Designing a minibinder against a Roseitalea porphyridii nucleoside-diphosphate kinase

The target was this nucleoside-diphosphate kinase sequence, possibly a single domain of the protein: MTTYLAGCPMTATDMRICEALRDQLSGTGSALLPLLEDKIDSAVLVADDRIDPRVVTLNSRVLFGVDDEPPQTRILVRSAFRHGLIGLTLPITAPRGLALLGLRRGQRYAFGEHGTTRTIFVEDVPFQPQARRFMRDVEPARDEPAPIVDLEAARNARRTGDRSRTGTTCRSS

The starting design was a 73-residue minibinder: SKKLILQVIYGDFDVNVYAFKDEEGDDALLFSIYDKKTGKSYEIELLLLPSEANEQGTVDRAENAVENIKEQQ

A model of the two together, with the target as the first chain:
């Protein structure tokens, strides 16, 4: 059995964004258009909350390699936002970002970058938030202060939660 | 305009999460991240996706952003 012939799984949200980008770039001669048309033409729509967690979506953190380059980890975003020099994000307005969209963990994909054909490989998708099940919360009322979450304290409380509440009162000196 | 909806403290990092409408009119989150150890600041803009309707999902994304920063060092 060989590579997928079925296409590129995409959420409705990601597809809408790709279509909007195509409309923005249409008629401009952008080098991104052939890749974008390939993604749109091969897309297979999947409900946002039912997409396989191994599929790269917008907001995914993706571990990937291009050709022989060292592997990279990036968060896939819709559009460029100026960030520090550490390369935190990768927009789908860049060839590598768009190429990653809709790929599965373990998939290779050939794409054009700056006049050269490259191969991108998805090594892992450590975080893909679109496949997460929703836990519907009551939305905070407007004008309420934003909550503060201390992740280390929350994790420590969960590990010791059954016992830690007894005797945790601070003693006065 | 943007509205602060969540603050996350994670190790040496402070994260402010703002909800706003981006230039295309879509709902988005801005993660403003401050590393207290180095004094560096980072910003990441993410679309507010269908999975965004709960606080834990937003906390998870803030944690993920901090972990990505730590991996880049």
């Amino acid at each position: 059995m060989t590579t997928y012939l079925a296409g590129c799984p995409m959420t409705a949200t990601d597809m809408r964004i790709c279509e909007a980008l195509r409309d923005q770039l249409s008629g401009t001669g952008s080098a991104l258009l052939p890749l974008l048309e390939d993604k749109i033409d091969s897309a297979v729509l999947v409900a946002d909350d039912r997409i396989d967690p191994r599929v790269v979506t917008l907001n995914s953190r993706v571990l990937f390699g291009v050709d022989d380059e060292p592997p990279q980890t990036r968060i896939l975003v819709r559009s460029a936002f100026r960030h520090g020099l550490i390369g935190l994000t990768l927009p789908i307005t860049a060839p590598r970002g768009l190429a990653l969209l809709g790929l599965r963990r373990g998939q290779r994909y050939a794409f054009g970058e700056h006049g050269t054909t490259r191969t991108i490989f998805v090594e892992d998708v450590p975080f893909q938030p679109q496949a997460r099940r929703f836990m519907r919360d009551v939305e905070p009322a407007r004008d309420e202060p934003a909550p503060i979450v201390d992740l280390e304290a929350a994790r420590n409380a969960r590990r010791t939660g059954d016992r830690s509440r007894t005797g945790t009162t601070c003693r006065s000196s | 305009s943007k509205k602060l909806i969540l603050q996350v403290i994670y190790g040496d990092f402070d994260v402010n999460v703002y909800a706003f409408k981006d230039e295309e009119g879509d709902d988005a989150l801005l993660f403003s991240i401050y590393d207290k150890k180095t004094g560096k600041s980072y910003e990441i803009e993410l679309l507010l996706l269908p999975s965004e309707a709960n606080e834990q999902g937003t906390v998870d994304r803030a944690e993920n952003a901090v972990e990505n920063i730590k991996e880049q060092q």

The site had two main parts. Binder strand 1 paired, backbone to backbone, with the target segment from P147 to L151. Strand 4 and the binder's helix lay across target N59, R61, I75, L88 and F127, while acidic binder side chains reached surrounding target arginines. All structures and outcomes here were computed from predictions of the interface, and none was measured. Each candidate was built on the baseline, the best design up to that point.

The first candidate combined L47H and R61W. Binder L47, on strand 4, lay against target I17 and R78 and made a backbone hydrogen bond to target N59, while the binder's R61, in the helix, touched target F127. Against the baseline, this variant was predicted to be the weaker binder. H47 kept only the R78 contact, and although W61 reached target N59 and I75, binder N68 lost packing nearby. Losing the leucine and crowding the helix could both have contributed.

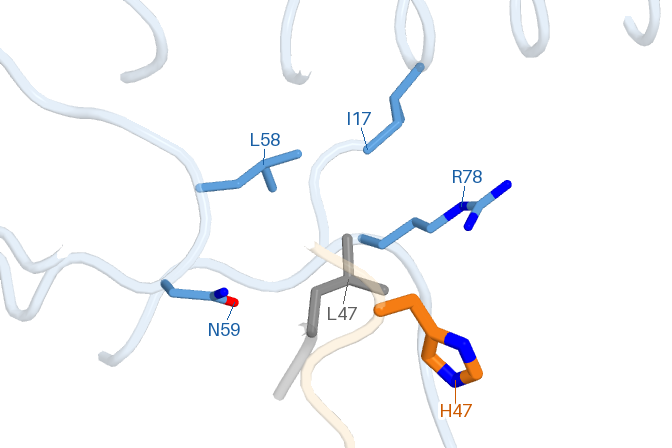
L47H, with the old side chain in gray, the new one in orange, and target I17, L58, N59 and R78 in blue. Here and below, any dashes link polar atoms that lie close in one sampled model; the text follows the consensus of the predictions, so the two can differ.

Next came S51G, at a loop serine that only grazed the target, and N64F, at a helix asparagine that hydrogen-bonded to target R61 and touched target F127. Predicted binding went down. F64 spread over target R61, T73, I75 and L88, while binder N68 and I69 lost packing there. The ring may simply have displaced its neighbours, at the price of a hydrogen bond.

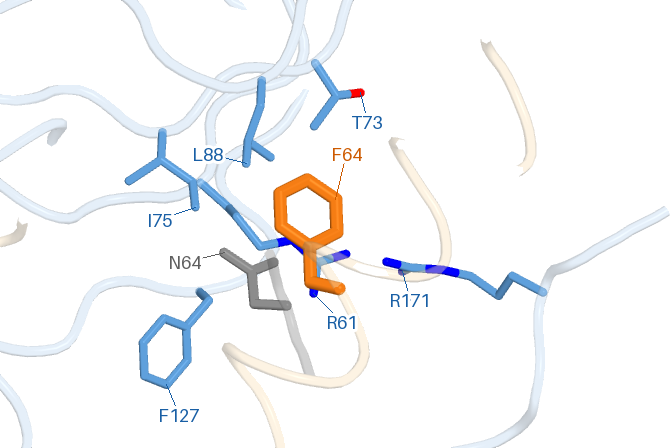
N64F among target R61, T73, I75, L88 and F127.

L47R replaced the leucine beside target I17 and R78, and D60A removed a helix aspartate that touched target F127 and formed a salt bridge with target R132. Modelling suggested a large loss of affinity. The complex could not be placed reliably, so there were no contacts to interpret. Adding an arginine and removing an acid would plausibly disfavor so arginine-rich a site.

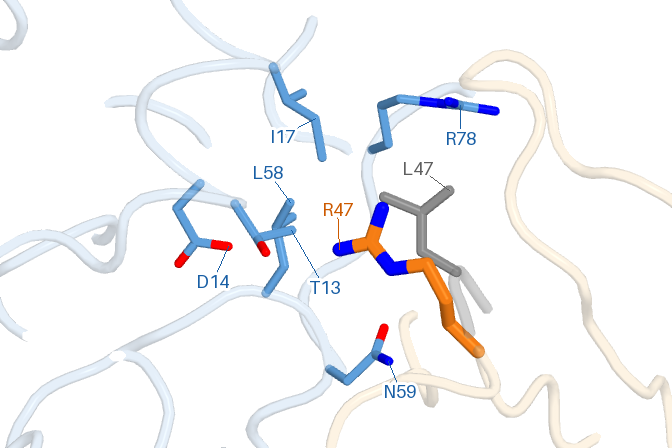
L47R laid onto the earlier design's pose, near target I17, N59 and R78.

A53Q changed a loop residue at the fringe of the interface, and E63I a helix residue that lay on target L151 and paired with target R155. The variant was predicted to bind about as well as the baseline, which was kept. Q53 stayed peripheral, and I63 held the L151 contact without the salt bridge. That bridge may be dispensable, or new contacts between binder E52 and target N59 may have compensated.

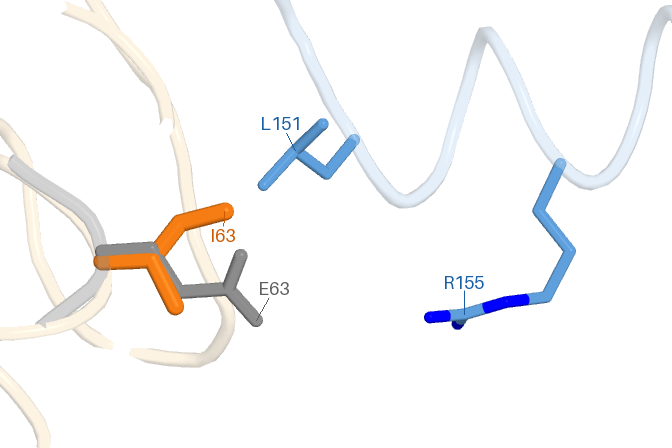
E63I beside target L151 and R155.

V8F, E43Y and L49F came together. The original residues, in strand 1, strand 4 and the following loop, touched target L151, target F81, and target N59 and Q130, respectively. Computed affinity fell. F49 added target T13, I17 and L58, and Y43 moved to target H83, but F8 found no stable partner. The pose shifted and strand 1 lost its backbone bond to target P147, which probably outweighed the new packing.

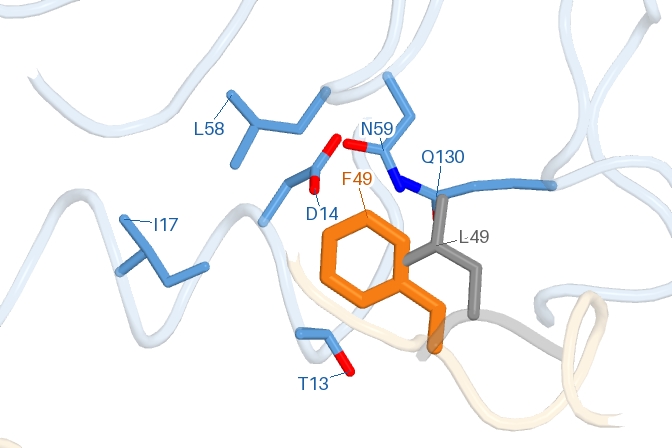
L49F with target T13, I17, L58, N59 and Q130.

E43S shortened the side chain resting on target F81, while D60M replaced the partner of target R132. In the model, the binder lost affinity. S43 hardly reached the target, and M60 lay against target F127 and M135 with no salt bridge. As with D60A, the missing charge was a reasonable suspect, though neither mutation was tested alone.

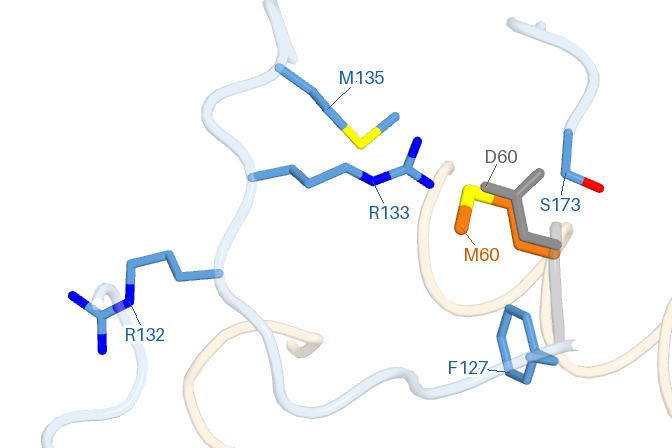
D60M near target F127, R132 and M135.

The next candidate carried E52S in the loop and E67R in the helix, at glutamates that only brushed target F134 and target R61, respectively. It was predicted to bind more weakly than the baseline. Both new residues remained marginal, and binder V59 lost target L151. The contacts explained little, although a more positive binder might suit this site less well.

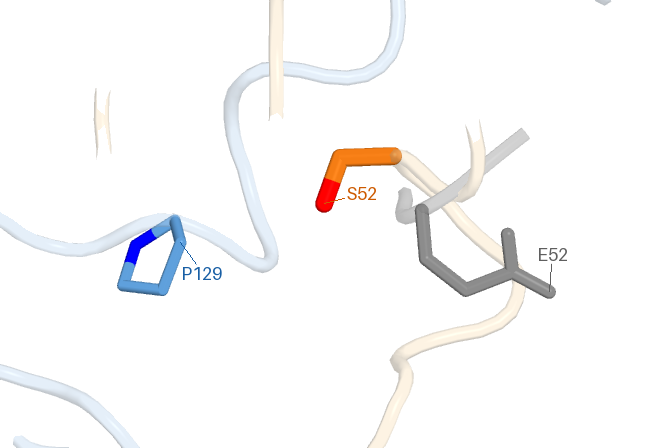
E52S next to target P129.

Q7M, E24K and L47M altered a strand 1 residue backbone-bonded to target P147 and V149, a loop glutamate paired with target R78, and the leucine on target I17. The predicted effect on binding was downward. Both methionines preserved their predecessors' contacts, whereas K24 put a positive charge near target R78. Exchanging attraction for repulsion was the likeliest cause.

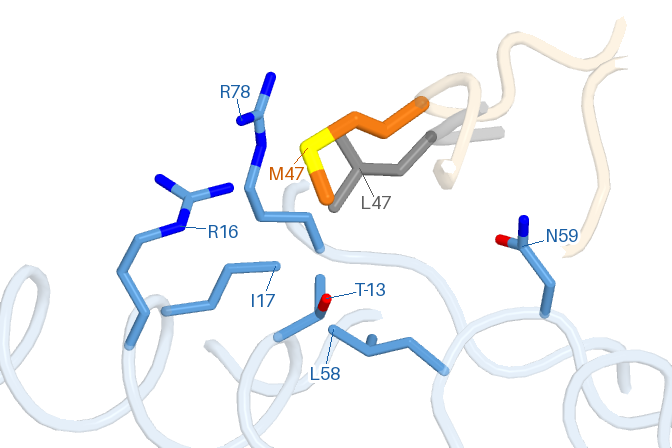
L47M with target R16, I17, N59 and R78.

E55W, V59I and N68L all lay in the helix. E55 had touched target P147, and V59 target V149 and L151. N68 had rested on target R61 and I75 and hydrogen-bonded to the backbone of target L88. Modelling suggested that the binder gained affinity, and all three mutations entered the baseline. W55 added target V138, I59 kept target V149, and L68 settled among target R61, T73, R74, I75 and L88. Burying more nonpolar surface probably helped, but no single mutation could be credited.

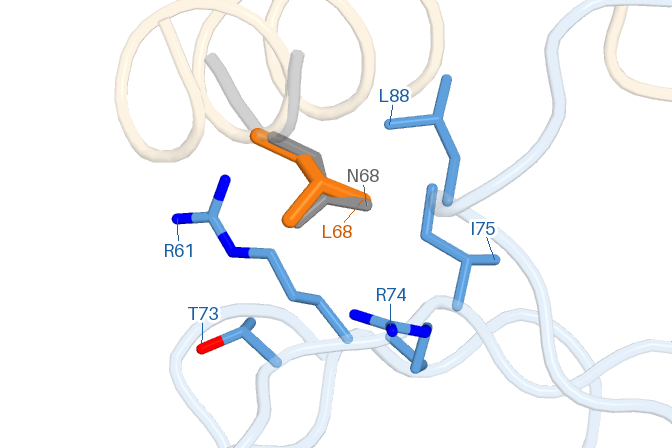
N68L among target R61, T73, R74, I75 and L88.

K3Y, I44H and P50W followed. Binder I44, on strand 4, sat against target L88, while K3 in strand 1 and P50 in the loop made only glancing contact. This variant was predicted to be a much weaker binder than the new baseline. Y3 and W50 gained no firm contacts, H44 moved to target I75, and binder Y42 also lost target L88. A polar ring seemed poorly suited to that hydrophobic patch.

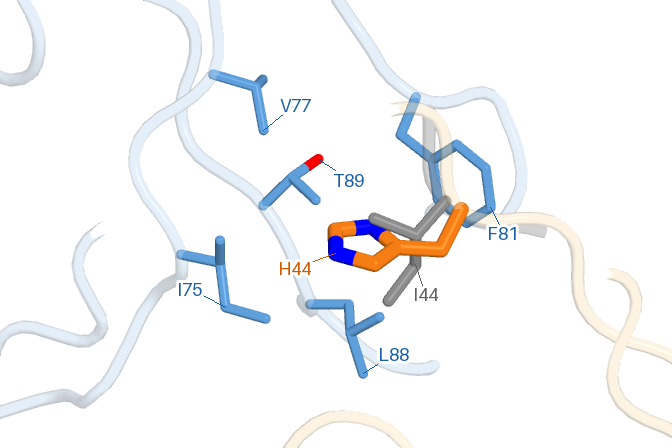
I44H with target I75, V77, F81, L88 and T89.

I5V and Q7E were both in strand 1, where I5 touched target P140 and Q7 lay over target I148 in the strand pairing. Predicted binding was essentially unchanged, and the baseline stood. V5 made only faint contact, but E7 kept the backbone bonds to target P147 and V149. Such bonds need no particular side chain, which may explain the tolerance.

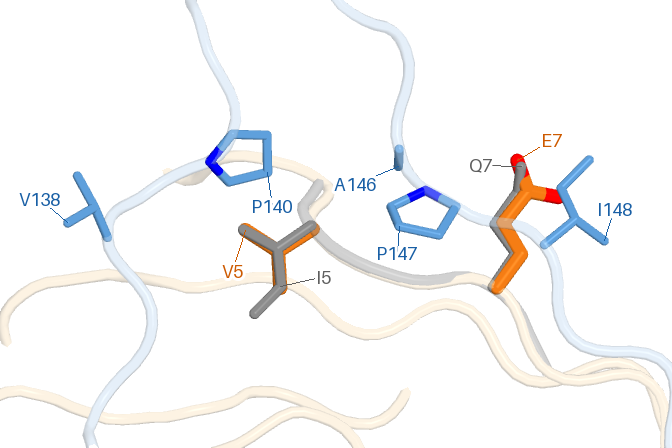
Q7E and I5V alongside target P140, A146, P147 and I148.

P50T, E63D and L68F changed the proline skimming target D48, the glutamate paired with target R155, and the leucine seated by target I75 and L88. The modelled binder lost a great deal of affinity. T50 made no lasting contact, yet D63 and F68 kept the same partners, so the contacts did not explain the drop. One possibility was that phenylalanine fitted less comfortably than leucine.

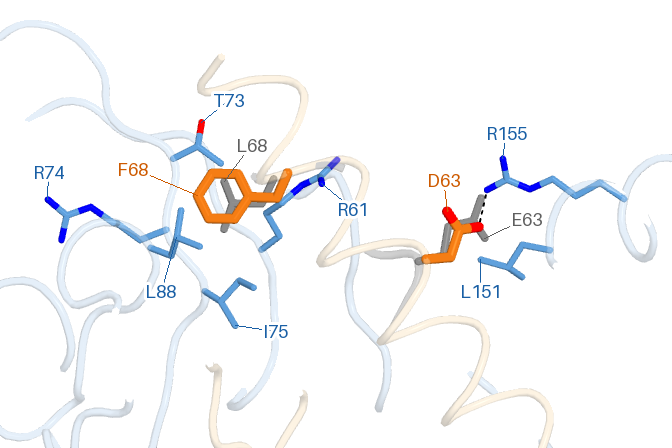
L68F and E63D with target R61, I75, L88, L151 and R155.

I44F and W55F altered the residues on target L88 and on target V138 and P147, and A65R enlarged a helix alanine just within reach of target I75. The variant was predicted to bind far more weakly than the baseline. No trustworthy pose emerged. Extra bulk at binder positions 44 and 65 may have obstructed the interface, but that remained conjecture.

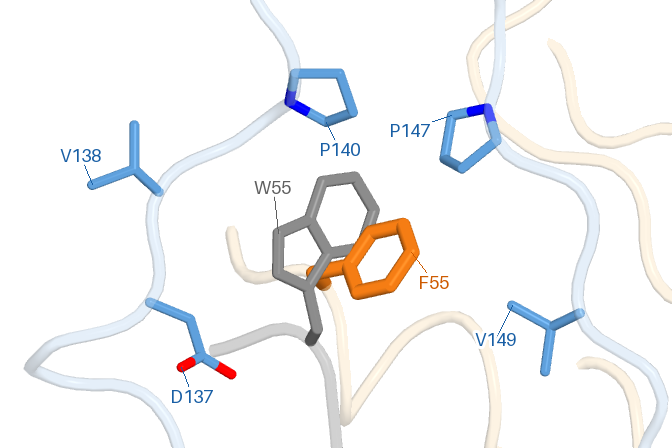
W55F near target V138, P140, P147 and V149.

Q7K and P50D returned to the pairing strand over target I148 and the loop proline near target D48. Computed affinity rose, and both mutations were carried forward. K7 kept the glutamine's contacts, D50 had no consistent partner, and binder W55 lost target V138, so the contacts offered no explanation. Longer-range electrostatics or a change in loop flexibility might have been responsible.

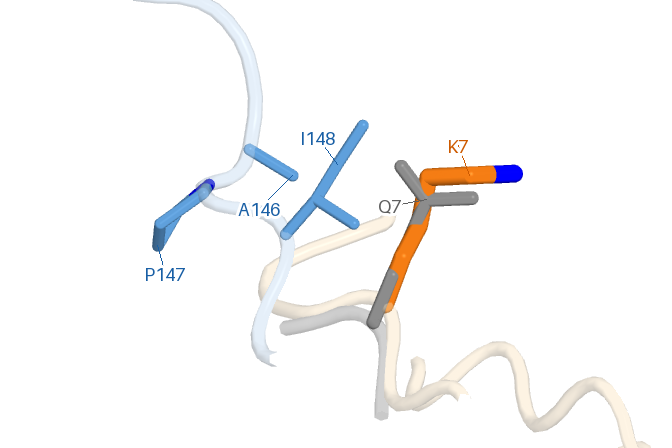
Q7K beside target A146, P147 and I148.

K3Y was then paired with I44L. Binder K3 lay at the edge of contact with target R142, and I44 still rested on target L88. Modelling pointed to a loss of affinity. Y3 picked up target P140, but L44 made only weak contacts, and both it and binder Y42 lost target L88. Together with the histidine and phenylalanine variants, this suggested that isoleucine's branched shape mattered, although it was never changed alone.

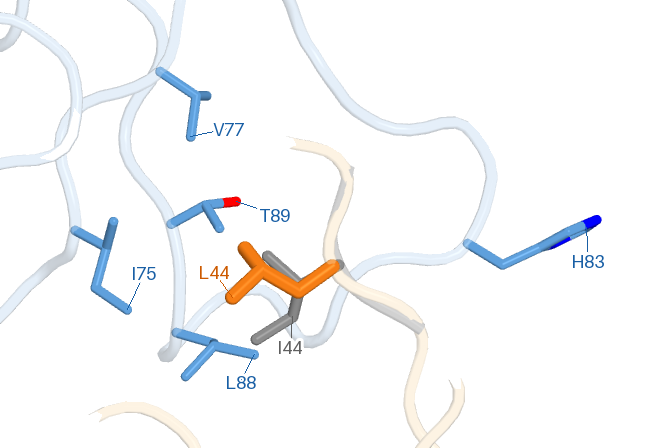
I44L with target I75, V77, L88 and T89.

E45L replaced a strand 4 glutamate lying against target H83, and R61Q the binder arginine on target F127. This variant was predicted to be the stronger binder and became the baseline. L45 met target F81, as did binder F20 and L30, while Q61 kept target F127. The gain could have come from the hydrophobic cluster around F81, from shedding a positive charge without tryptophan's bulk, or from both.

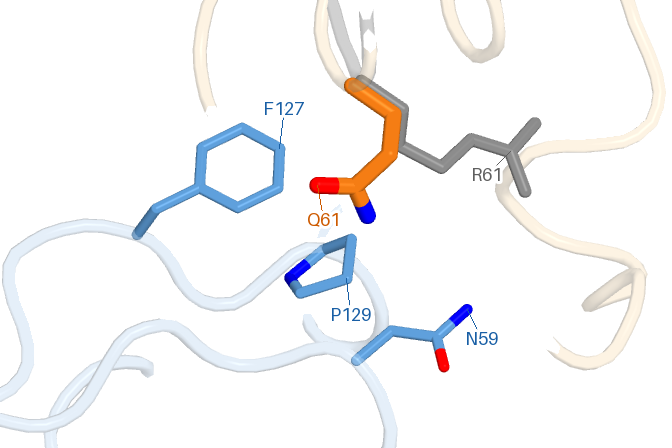
Binder R61Q near target N59, F127 and P129.

E24R and L46I changed the loop glutamate beside target R78 and a strand 4 leucine touching target N59 and V77. Predicted binding dropped steeply. R24 brought like charges together at target R78, I46 lost target V77, and binder D26 lost its salt bridge to target R16. Repulsion would fit the earlier E24K result, and poorer packing at position 46 may have added to it.

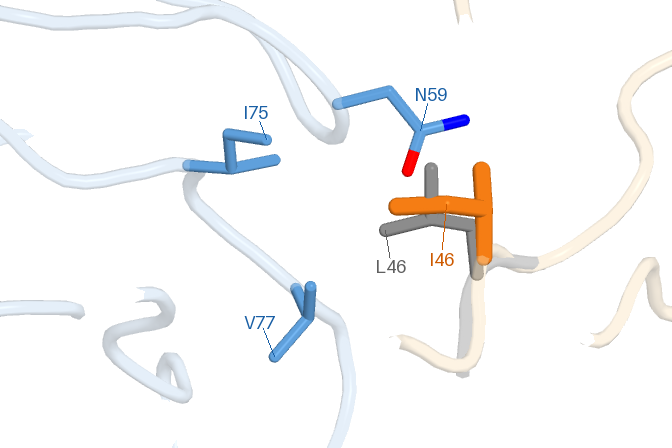
L46I with target N59, I75 and V77.

The best design overall carried Q7K, E45L, P50D, E55W, V59I, R61Q and N68L. It had a confidently modelled interface and was predicted to bind far better than the starting design. Its sequence was: SKKLILKVIYGDFDVNVYAFKDEEGDDALLFSIYDKKTGKSYEILLLLLDSEANWQGTIDQAENAVELIKEQQ

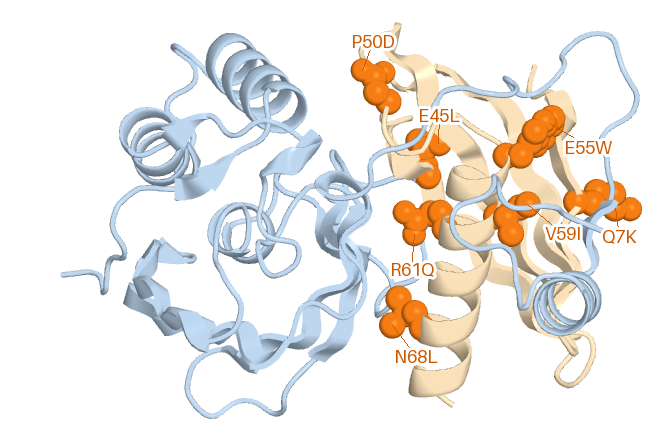
The final complex, with the target in pale blue, the binder in pale orange, and side chains that differ from the start as orange spheres.

Taken together, the predictions favored a binder whose positions 7 and 9 kept their backbone pairing with target P147, V149 and L151. That pairing survived every side chain tried at position 7. Around it they favored well-fitted hydrophobic residues: leucine at 68 by target I75 and L88, leucine at 45 on target F81, tryptophan at 55 by target P147, and isoleucine at 59 on target V149. Strand 4 did best keeping isoleucine at 44 and leucine at 46 and 47. Because mutations always came in groups, these individual preferences remained inferences.

Among polar residues, the predictions favored keeping acids at binder 22, 24 and 26 near target R78 and R16, aspartate at 60 for target R132, and asparagine at 64 for target R61, with glutamine at 61 on target F127. The salt bridge at binder 63 appeared less important. They argued against positive charge near target R78 and against aromatic replacements at binder 8, 44, 61, 64 and 68, since even rings that found new contacts tended to come with the loss of existing ones.